# Minibinder variants against a PAS domain-containing protein from Thalassobaculum

Target sequence: MKSLKRSSQAGSFDDSREHDVVDHCDHPMVAGFADLWHGKRGSRAVPDRADFEFEELAPWFGHVIIMDMLEDAADFRYRLVGTAVTGFLNRDYTGRTVMESNYSGAQQKVLDTFRRPAREGRPVFRRGYVIWAVDKSWRTYQSVHCPITAGGTGIAMTIGVLYFSLDPVMAPDGLPRDHWG

Starting binder sequence: MSEEEKEIKLSEEQEKVYEEIAEKLKEKYSYISPKKLKALIKELAILYVIFGKDNKDPDYLFKFFLNN

Computed backbone of the complex, before any changes:
């Protein structure tokens, strides 16, 4: 039953509407990245790219994803996809936009991953199955993507992290399981 | 067709940083497989272009990957 929802190519209608969005993630690196983002913004709505130091990101190296927002969130371009992510997916879309990347018809779901934090001005957590990589659909992921400015007044980029489970979750009867808890 | 989007990995600035880092590090880290080393240096080069605009030595920065 539940795997049918994940295998659905669900357009932009209600089925694509944030089944994977969660209030928080229990993966300590994912939760910790949101904490870093909140610490950087302080009392502002969002932080700027310049608020982050290279060394501060070191705990997350390999798992960082950075996007440039294009044309008022009509599309996003991959600025960086960390090597742990590209190694898992066996593909690196760095330099490409979401719409020109091969997601087997899941472009709108992937695009919404970056649109939601950019439009809502806040971190957005996700947890679910890796439906955009068919041969890895038994694996789960946890992620958070966060909006940032880049020297201007408006949100221009997202920065986030993506982690995959080490063990495949059994095909669950609605409750994903991995050894993160 | 002039499509920078079709470049598989790196912009011109990132390629220059990648080559500088690779030249400095290839012999020191020869115990790391060439495929893994190339991927790590690529990620470092991109991060350096985005965030690391100080005078820090690429070897110093690369050690953050090895220790994290």
């Amino acid at each position: 039953m539940k795997s049918l929802k994940r295998s659905s190519q669900a357009g932009s209608f209600d089925d694509s509407r944030e089944h994977d969005v969660v209030d928080h993630c229990d993966h300590p690196m994912v939760a910790g990245f949101a904490d870093l983002w909140h610490g950087k913004r302080g009392s502002r709505a969002v932080p700027d790219r310049a608020d982050f130091e290279f060394e501060e990101l070191a705990p997350w190296f390999g798992h960082v994803i950075i996007m440039d927002m294009l044309e008022d969130a009509a599309d996003f371009r991959y600025r960086l996809v960390g090597t742990a992510v590209t190694g898992f997916l066996n593909r690196d879309y760095t330099g490409r936009t979401v719409m020109e990347s091969n997601y087997s018809g899941a472009q709108q779901k992937v695009l919404d991953t970056f649109r939601r934090p950019a439009r809502e001005g806040r971190p957005v957590f996700r947890r679910g199955y890796v439906i955009w990589a068919v041969d890895k659909s038994w694996r789960t992921y946890q992620s958070v993507h966060c909006p940032i400015t880049a020297g201007g007044t408006g949100i221009a980029m997202t920065i986030g992290v993506l982690y995959f489970s080490l063990d495949p979750v059994m095909a669950p009867d609605g409750l994903p399981r991995d050894h993160w808890g | 067709m002039s499509e920078e989007e079709k470049e598989i990995k790196l912009s011109e600035e990132q390629e220059k940083v990648y080559e500088e880092i690779a030249e400095k590090l290839k012999e020191k880290y020869s115990y790391i497989s060439p495929k893994k080393l190339k991927a790590l240096i690529k990620e470092l080069a991109i991060l350096y272009v985005i965030f690391g605009k100080d005078n820090k030595d690429p070897d110093y920065l690369f050690k953050f990957f090895l220790n994290n």

All structures and binding changes described here were predicted by computation, and none was measured.

## L47F and L61I

In the starting design, the initial lead, L47 on binder helix 2 packed against target F54, F61 and L80, and L61 on helix 3 against target F54. With L47F and L61I, the variant was likely on par with the current lead and was not kept.

F47 retained the leucine's partners and added target V64, while I61 also reached target E55 and F61. Binder I8 met target D92, but binder F51 lost target F54. The added packing may have been offset by that loss.

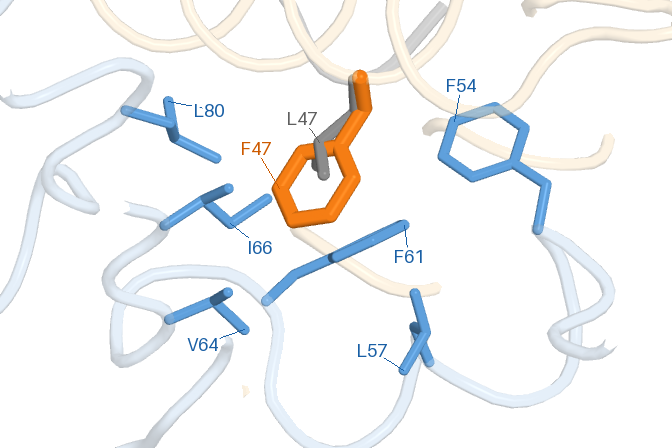
L47F beside target F54, F61, V64 and L80, with the old side chain gray, the new one orange and target residues blue. Only one of the repeated predictions is pictured each time, with dashes for its possible hydrogen bonds; the text follows the consensus of the predictions, so the two can differ.

## L47I and I50V

L47I changed the branching of the leucine lying against target F54, F61 and L80. I50V shortened a helix 2 residue that packed on target R49 and R79. Predicted affinity fell below that of the current lead, which was retained.

The variant could not be placed confidently on the target. Isoleucine branches closer to the backbone than leucine and may have fitted the hydrophobic patch less well, although either edit could have contributed.

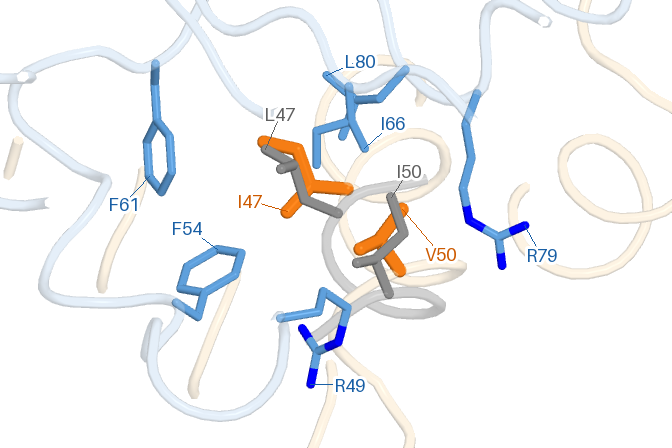
L47I and I50V with target R49, F54, F61, R79 and L80.

## E43R and F51N

On binder helix 2, E43 hydrogen-bonded to the backbone of target G62 and T83 and to the T83 side chain, and packed on G82 and T83. F51 lay against target R49, F52, F54, L57 and I66. Incorporating E43R and F51N was predicted to reduce affinity sharply, and both were discarded.

No reliable binding arrangement emerged. Arginine cannot replace glutamate as a hydrogen-bond acceptor, and asparagine offers little nonpolar surface in place of a phenyl ring, so either edit may have removed an anchor.

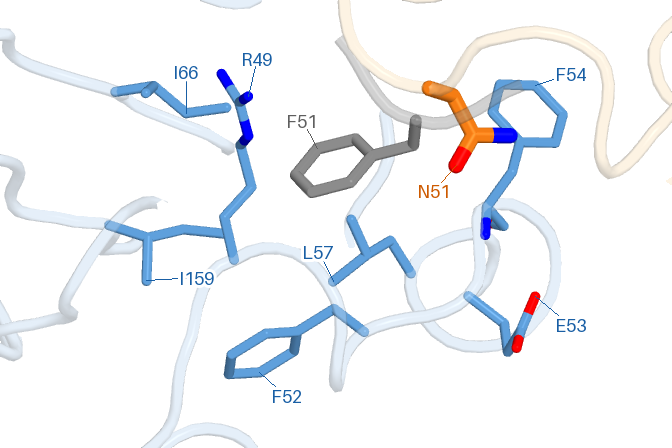
F51N, laid onto the earlier design's pose, among target R49, F52, F54, L57 and I66.

## I8Q and L47E

I8Q altered a binder loop residue that only grazed target T94, and L47E put a charge where leucine met target F54, F61 and L80. Once these edits were made, the modelled interaction was severely undermined, and the lead stayed unchanged.

The binder's placement became uncertain. L47E was the more plausible cause, since burying a carboxylate among hydrophobic side chains strips it of water without supplying a partner.

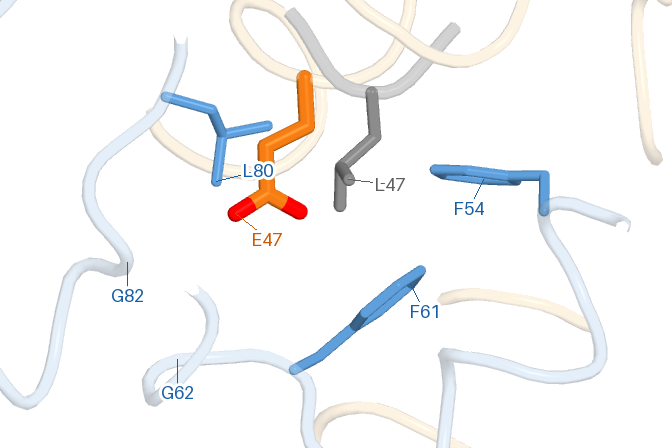
L47E near target F54, F61, G62, L80 and G82.

## Q14E and Y48V

Q14, on binder helix 1, had no stable target contact, and Y48, on helix 2, only brushed target F54. Q14E and Y48V improved predicted binding, and this variant became the current lead.

E14 formed a salt bridge with target R79, and V48 packed on target F54. Further salt bridges joined binder E3 to target R96 and binder K53 to target E53. Better charge pairing and a closer fit to F54 could each have explained the gain.

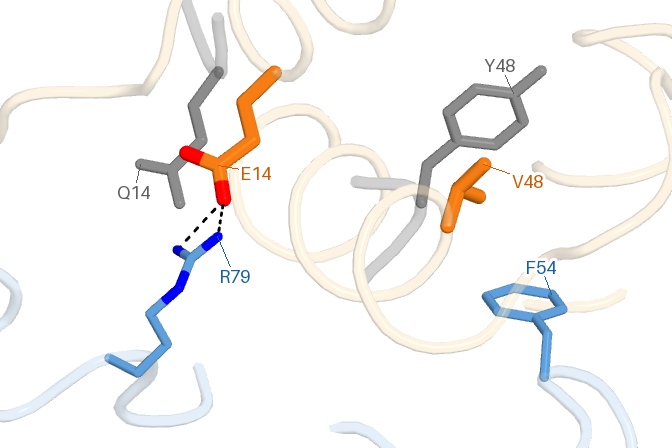
Y48V and Q14E with target F54 and R79.

## F51K and N68I

In the current lead, F51 contacted target R49, F52, F54, L57, I66 and I159, while the binder's terminal N68 rested on target A58. The variant carrying F51K and N68I likely bound far more loosely and was set aside.

Its position on the target was unresolved. Lysine probably could not fill the ring's largely hydrophobic site, and its charge may have been unfavorable near target R49. The effect of N68I was not separated.

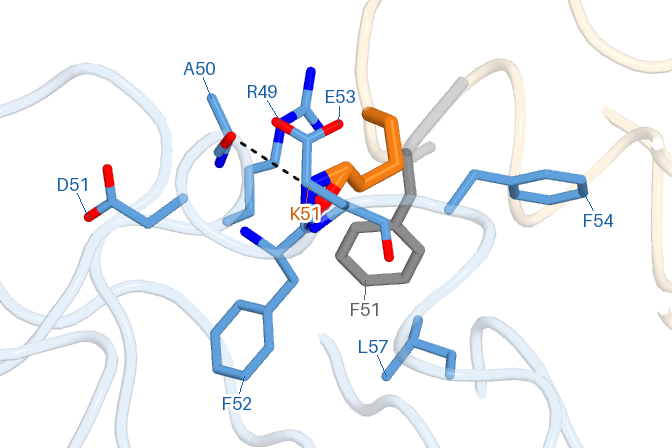
F51K near target R49, F52, F54 and L57.

## L40G and L47I

L40G removed a helix 2 side chain in marginal contact with target T83, and L47I again replaced the leucine against target F54, F61 and L80. The result was likely a poorer binder than the current lead, and neither edit was kept.

G40 remained marginal to T83. I47 held target F61 and L80, but both it and binder L44 lost target F54. Binder L61 gained packing on target F61, and binder N68 a hydrogen bond to its backbone. Reduced coverage of F54 may have outweighed these gains, and glycine may also have destabilized the helix.

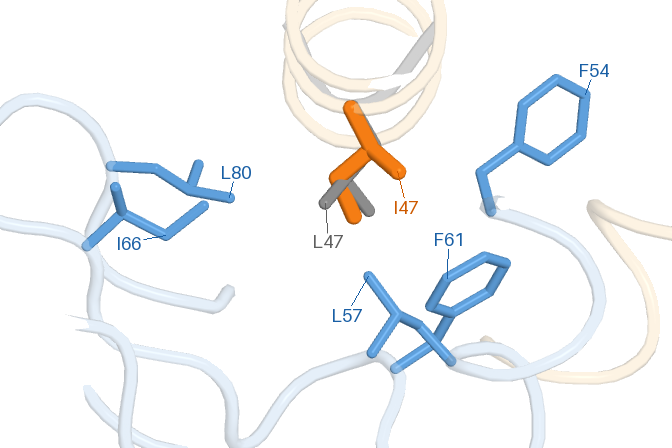
L47I with target F54, L57, F61, I66 and L80.

## E7D and F51D

E7D shortened a binder loop residue with no persistent target contact. F51D replaced the ring enclosed by target R49, F52, F54, L57, I66 and I159. Computed affinity stood far below that of the current lead, and the variant was dropped.

No dependable model of the complex was obtained. Aspartate, like asparagine and lysine before it, probably failed to supply the nonpolar bulk this site favored, even with target R49 nearby as a possible charge partner.

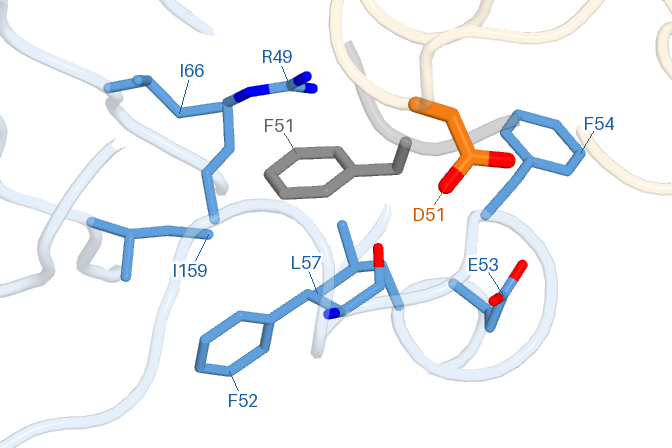
F51D among target R49, F52, F54, L57, I66 and I159.

## L47K and K56F

L47K placed a positive charge at the position facing target F54, F61 and L80. K56F replaced a binder loop lysine that formed a salt bridge with target E55. Incorporating the pair was expected to reduce affinity greatly, so the lead was retained.

The model again gave no trustworthy placement. Together with the L47E variant, this suggested that the patch disfavored either charge, although removing the K56 salt bridge may have added to the loss.

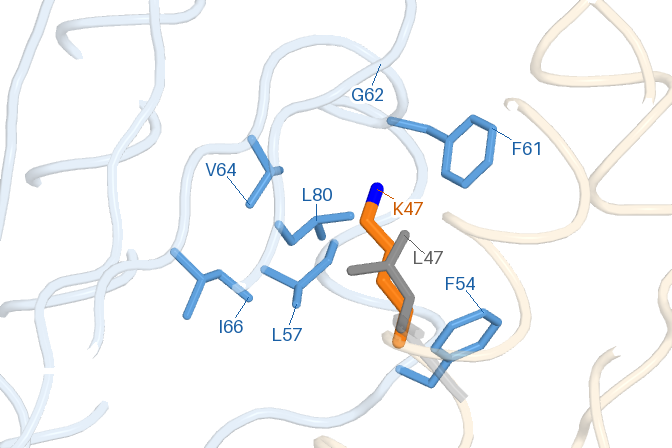
L47K with target F54, F61, V64, I66 and L80.

## K42D and F65L

K42, on binder helix 2, formed a salt bridge with target D92, and F65, on helix 3, packed against target F61. With K42D and F65L, the predicted interaction was strengthened, and the variant became the current lead.

D42 made no stable contact, whereas L65 still packed on target F61. Binder N68 now also packed there and hydrogen-bonded to the backbone of target A58. Binder E3 lost its salt bridge to target R96, and binder V48 its packing on target F54. The smaller leucine may have let the binder's C-terminus settle closer, outweighing these losses.

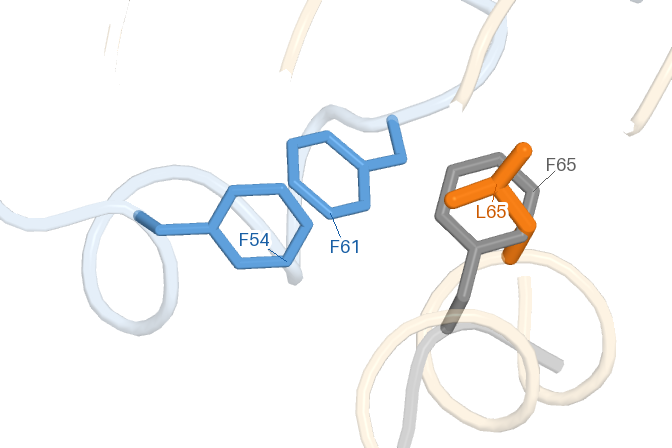
F65L beside target F54 and F61.

## D42K and L61N

D42K returned lysine to a position where aspartate had no lasting target contact. L61N put a polar residue in place of the helix 3 leucine on target F54. The edits improved modelled binding and were carried forward as the current lead.

K42 restored the salt bridge with target D92, and N61 still packed on target F54. The recovered charge pair was a plausible source of the gain. Position 61 appeared to tolerate a polar side chain, but any benefit of its own was not isolated.

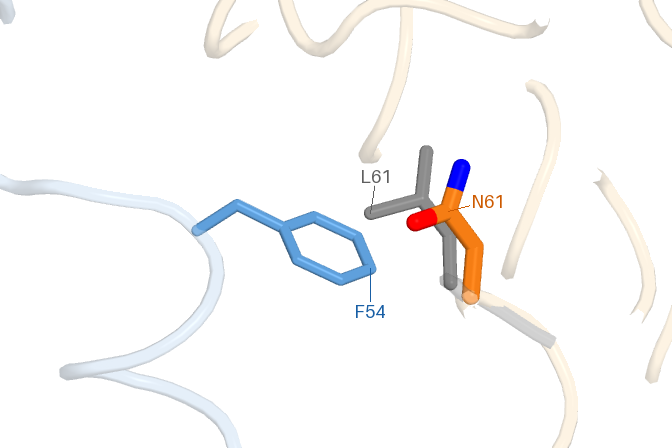
L61N next to target F54.

## K35E and Y60L

K35, on binder helix 2, only skimmed target N90, and Y60, on helix 3, made similarly faint contact with target E55. The K35E and Y60L variant likely bound about as tightly as the current lead, which it did not replace.

Neither new residue held a stable target contact. Both positions probably lay too far toward the edge of the interface to matter much.

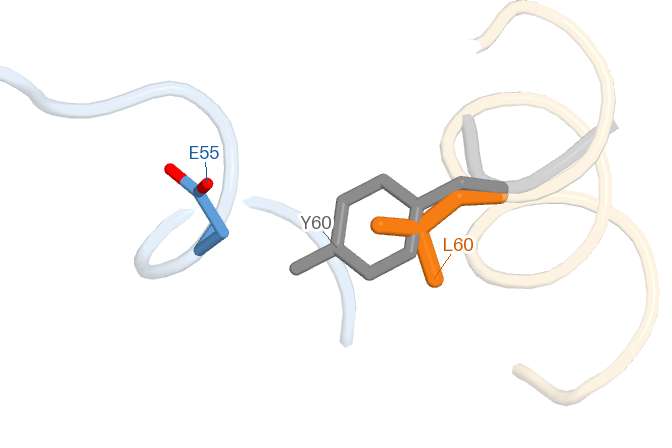
Y60L near target E55.

## L47F and N68I

L47F again enlarged the residue on target F54, F61 and L80. N68I replaced the asparagine that now hydrogen-bonded to the backbone of target A58 and packed on target P59. This was likely a weaker binder than the current lead and was not adopted.

F47 added target V64 as before, but I68 had no stable contact. Because the earlier L47F variant had been predicted neutral, loss of the terminal contacts was the likelier explanation, though the backgrounds differed.

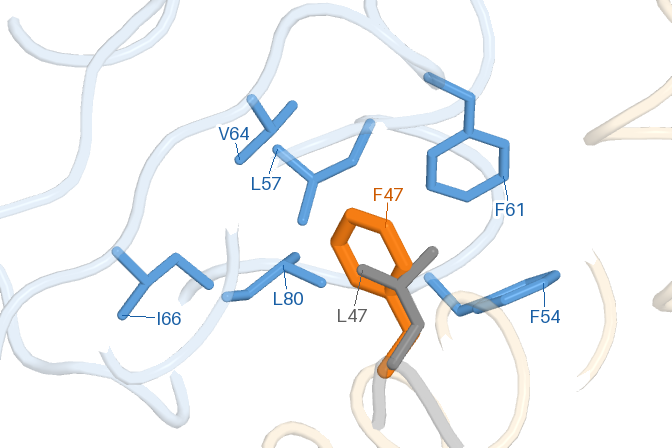
L47F among target F54, F61, V64, I66 and L80.

## V48S and I50V

On binder helix 2, V48 now only grazed target F54, while I50 packed on target R49, I66 and R79. Predicted affinity after V48S and I50V was about level with that of the current lead, which stayed in place.

S48 remained marginal to F54. V50 kept target R49 and R79 but lost I66, while binder F51 regained target I159. This apparent tolerance of valine pointed to L47I as the main cost in their earlier pairing.

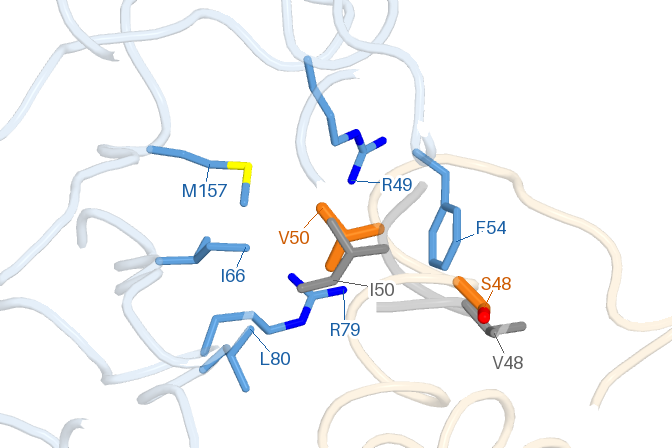
I50V and V48S with target R49, F54, I66 and R79.

## L40Y and E43I

Binder L40 now packed on target T83, beside the E43 hydrogen bonds to target G62 and T83. Incorporating L40Y and E43I was predicted to reduce affinity substantially, and both were rejected.

Y40 made no stable contact, and I43 packed on target L80 without the hydrogen bonds. Binder I8, L47 and F51 lost target D92, F61 and R49, respectively, while binder I50 and N68 gained packing on target M157 and A58. Losing the polar anchor probably shifted the interface, although the bulkier tyrosine may have contributed.

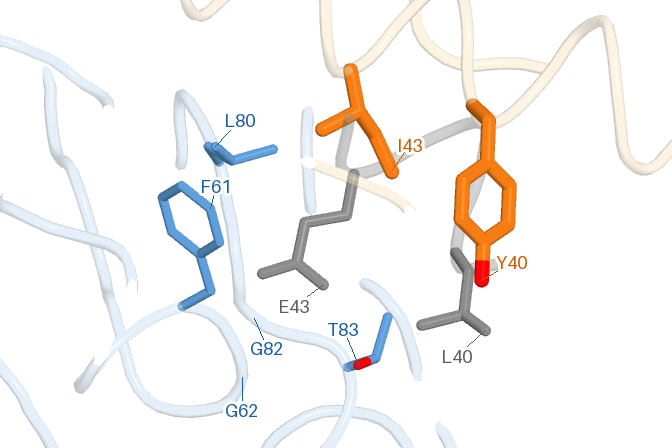
E43I and L40Y near target F61, G62, L80, G82 and T83.

## V48S and L65M

V48S again replaced the binder valine in light contact with target F54, and L65M lengthened the residue on target F61. Once both edits were made, the computed interaction was weakened, and the lead was kept.

S48 had no stable contact. M65 still packed on target F61, but binder N68 lost its hydrogen bond to the target A58 backbone. Since V48S had appeared in a neutral variant, methionine was the likelier cause, perhaps by displacing the C-terminus.

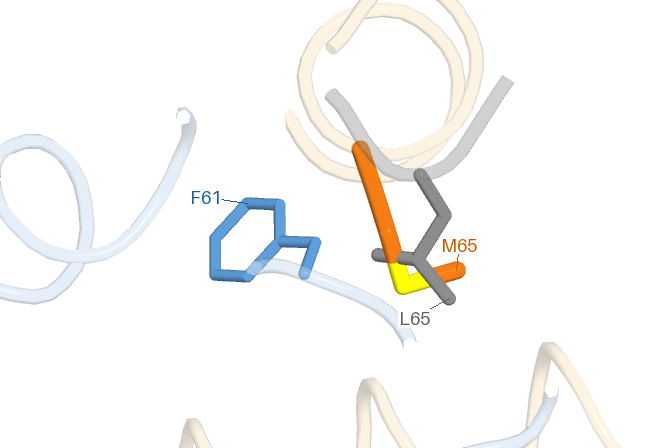
L65M against target F61.

## K42Q and L44M

On binder helix 2, K42 paired with target D92 and L44 packed on target F54. K42Q and L44M had little effect on predicted binding and were not carried forward.

Q42 lost the salt bridge. M44 kept target F54 and added F61, while binder L47 lost F54. The methionine's reach may have compensated, or the salt bridge may have contributed only modestly.

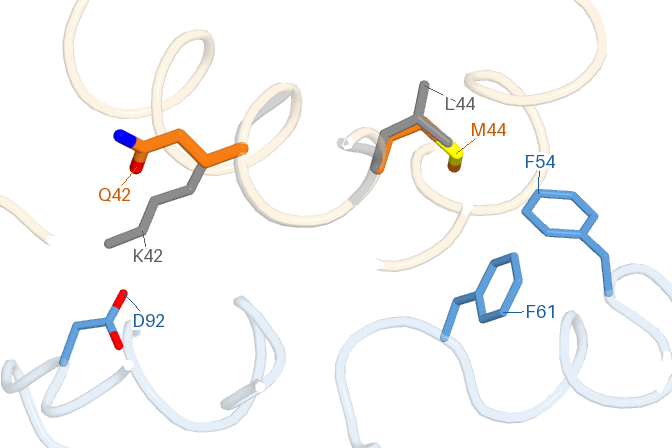
L44M and K42Q with target F54, F61 and D92.

## Final design and interface preferences

The best design came from the D42K and L61N variant and differed from the start by Q14E, Y48V, L61N and F65L. It was predicted to bind far better than the starting design, with a confidently modelled interface.

Final binder sequence: MSEEEKEIKLSEEEEKVYEEIAEKLKEKYSYISPKKLKALIKELAILVVIFGKDNKDPDYNFKFLLNN

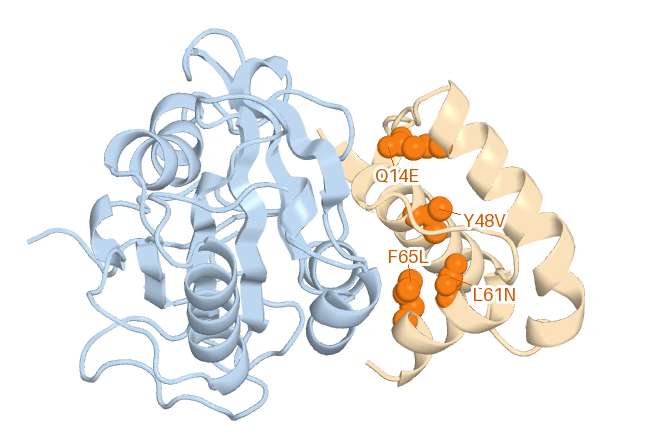
The final complex, with the target pale blue, the binder pale orange and side chains differing from the start as orange spheres.

Edits came in pairs, so individual roles remained inferences. The predictions favored a hydrophobic center on binder helix 2, with leucine at 47 against target F54, F61 and L80, and phenylalanine at 51 against target R49, F52, L57 and I66. Binder L44, I46, I50 and F64 extended this packing, and modest nonpolar changes at 44 and 50 appeared tolerable.

Around that center, the predictions favored glutamate at binder position 43 to hydrogen-bond with target G62 and T83. They also favored leucine at 65 on target F61, together with asparagine at 68 reaching the target A58 backbone. Binder E14 and K42 complemented target R79 and D92, although the latter pair appeared dispensable. Binder positions 35, 48, 60 and 61 seemed more permissive.

The changes to avoid, according to the predictions, were charge at binder position 47, polar or charged residues at 51, and loss of the glutamate at 43, all of which accompanied the largest losses. Isoleucine at 47 or 68 and methionine at 65 also appeared unfavorable.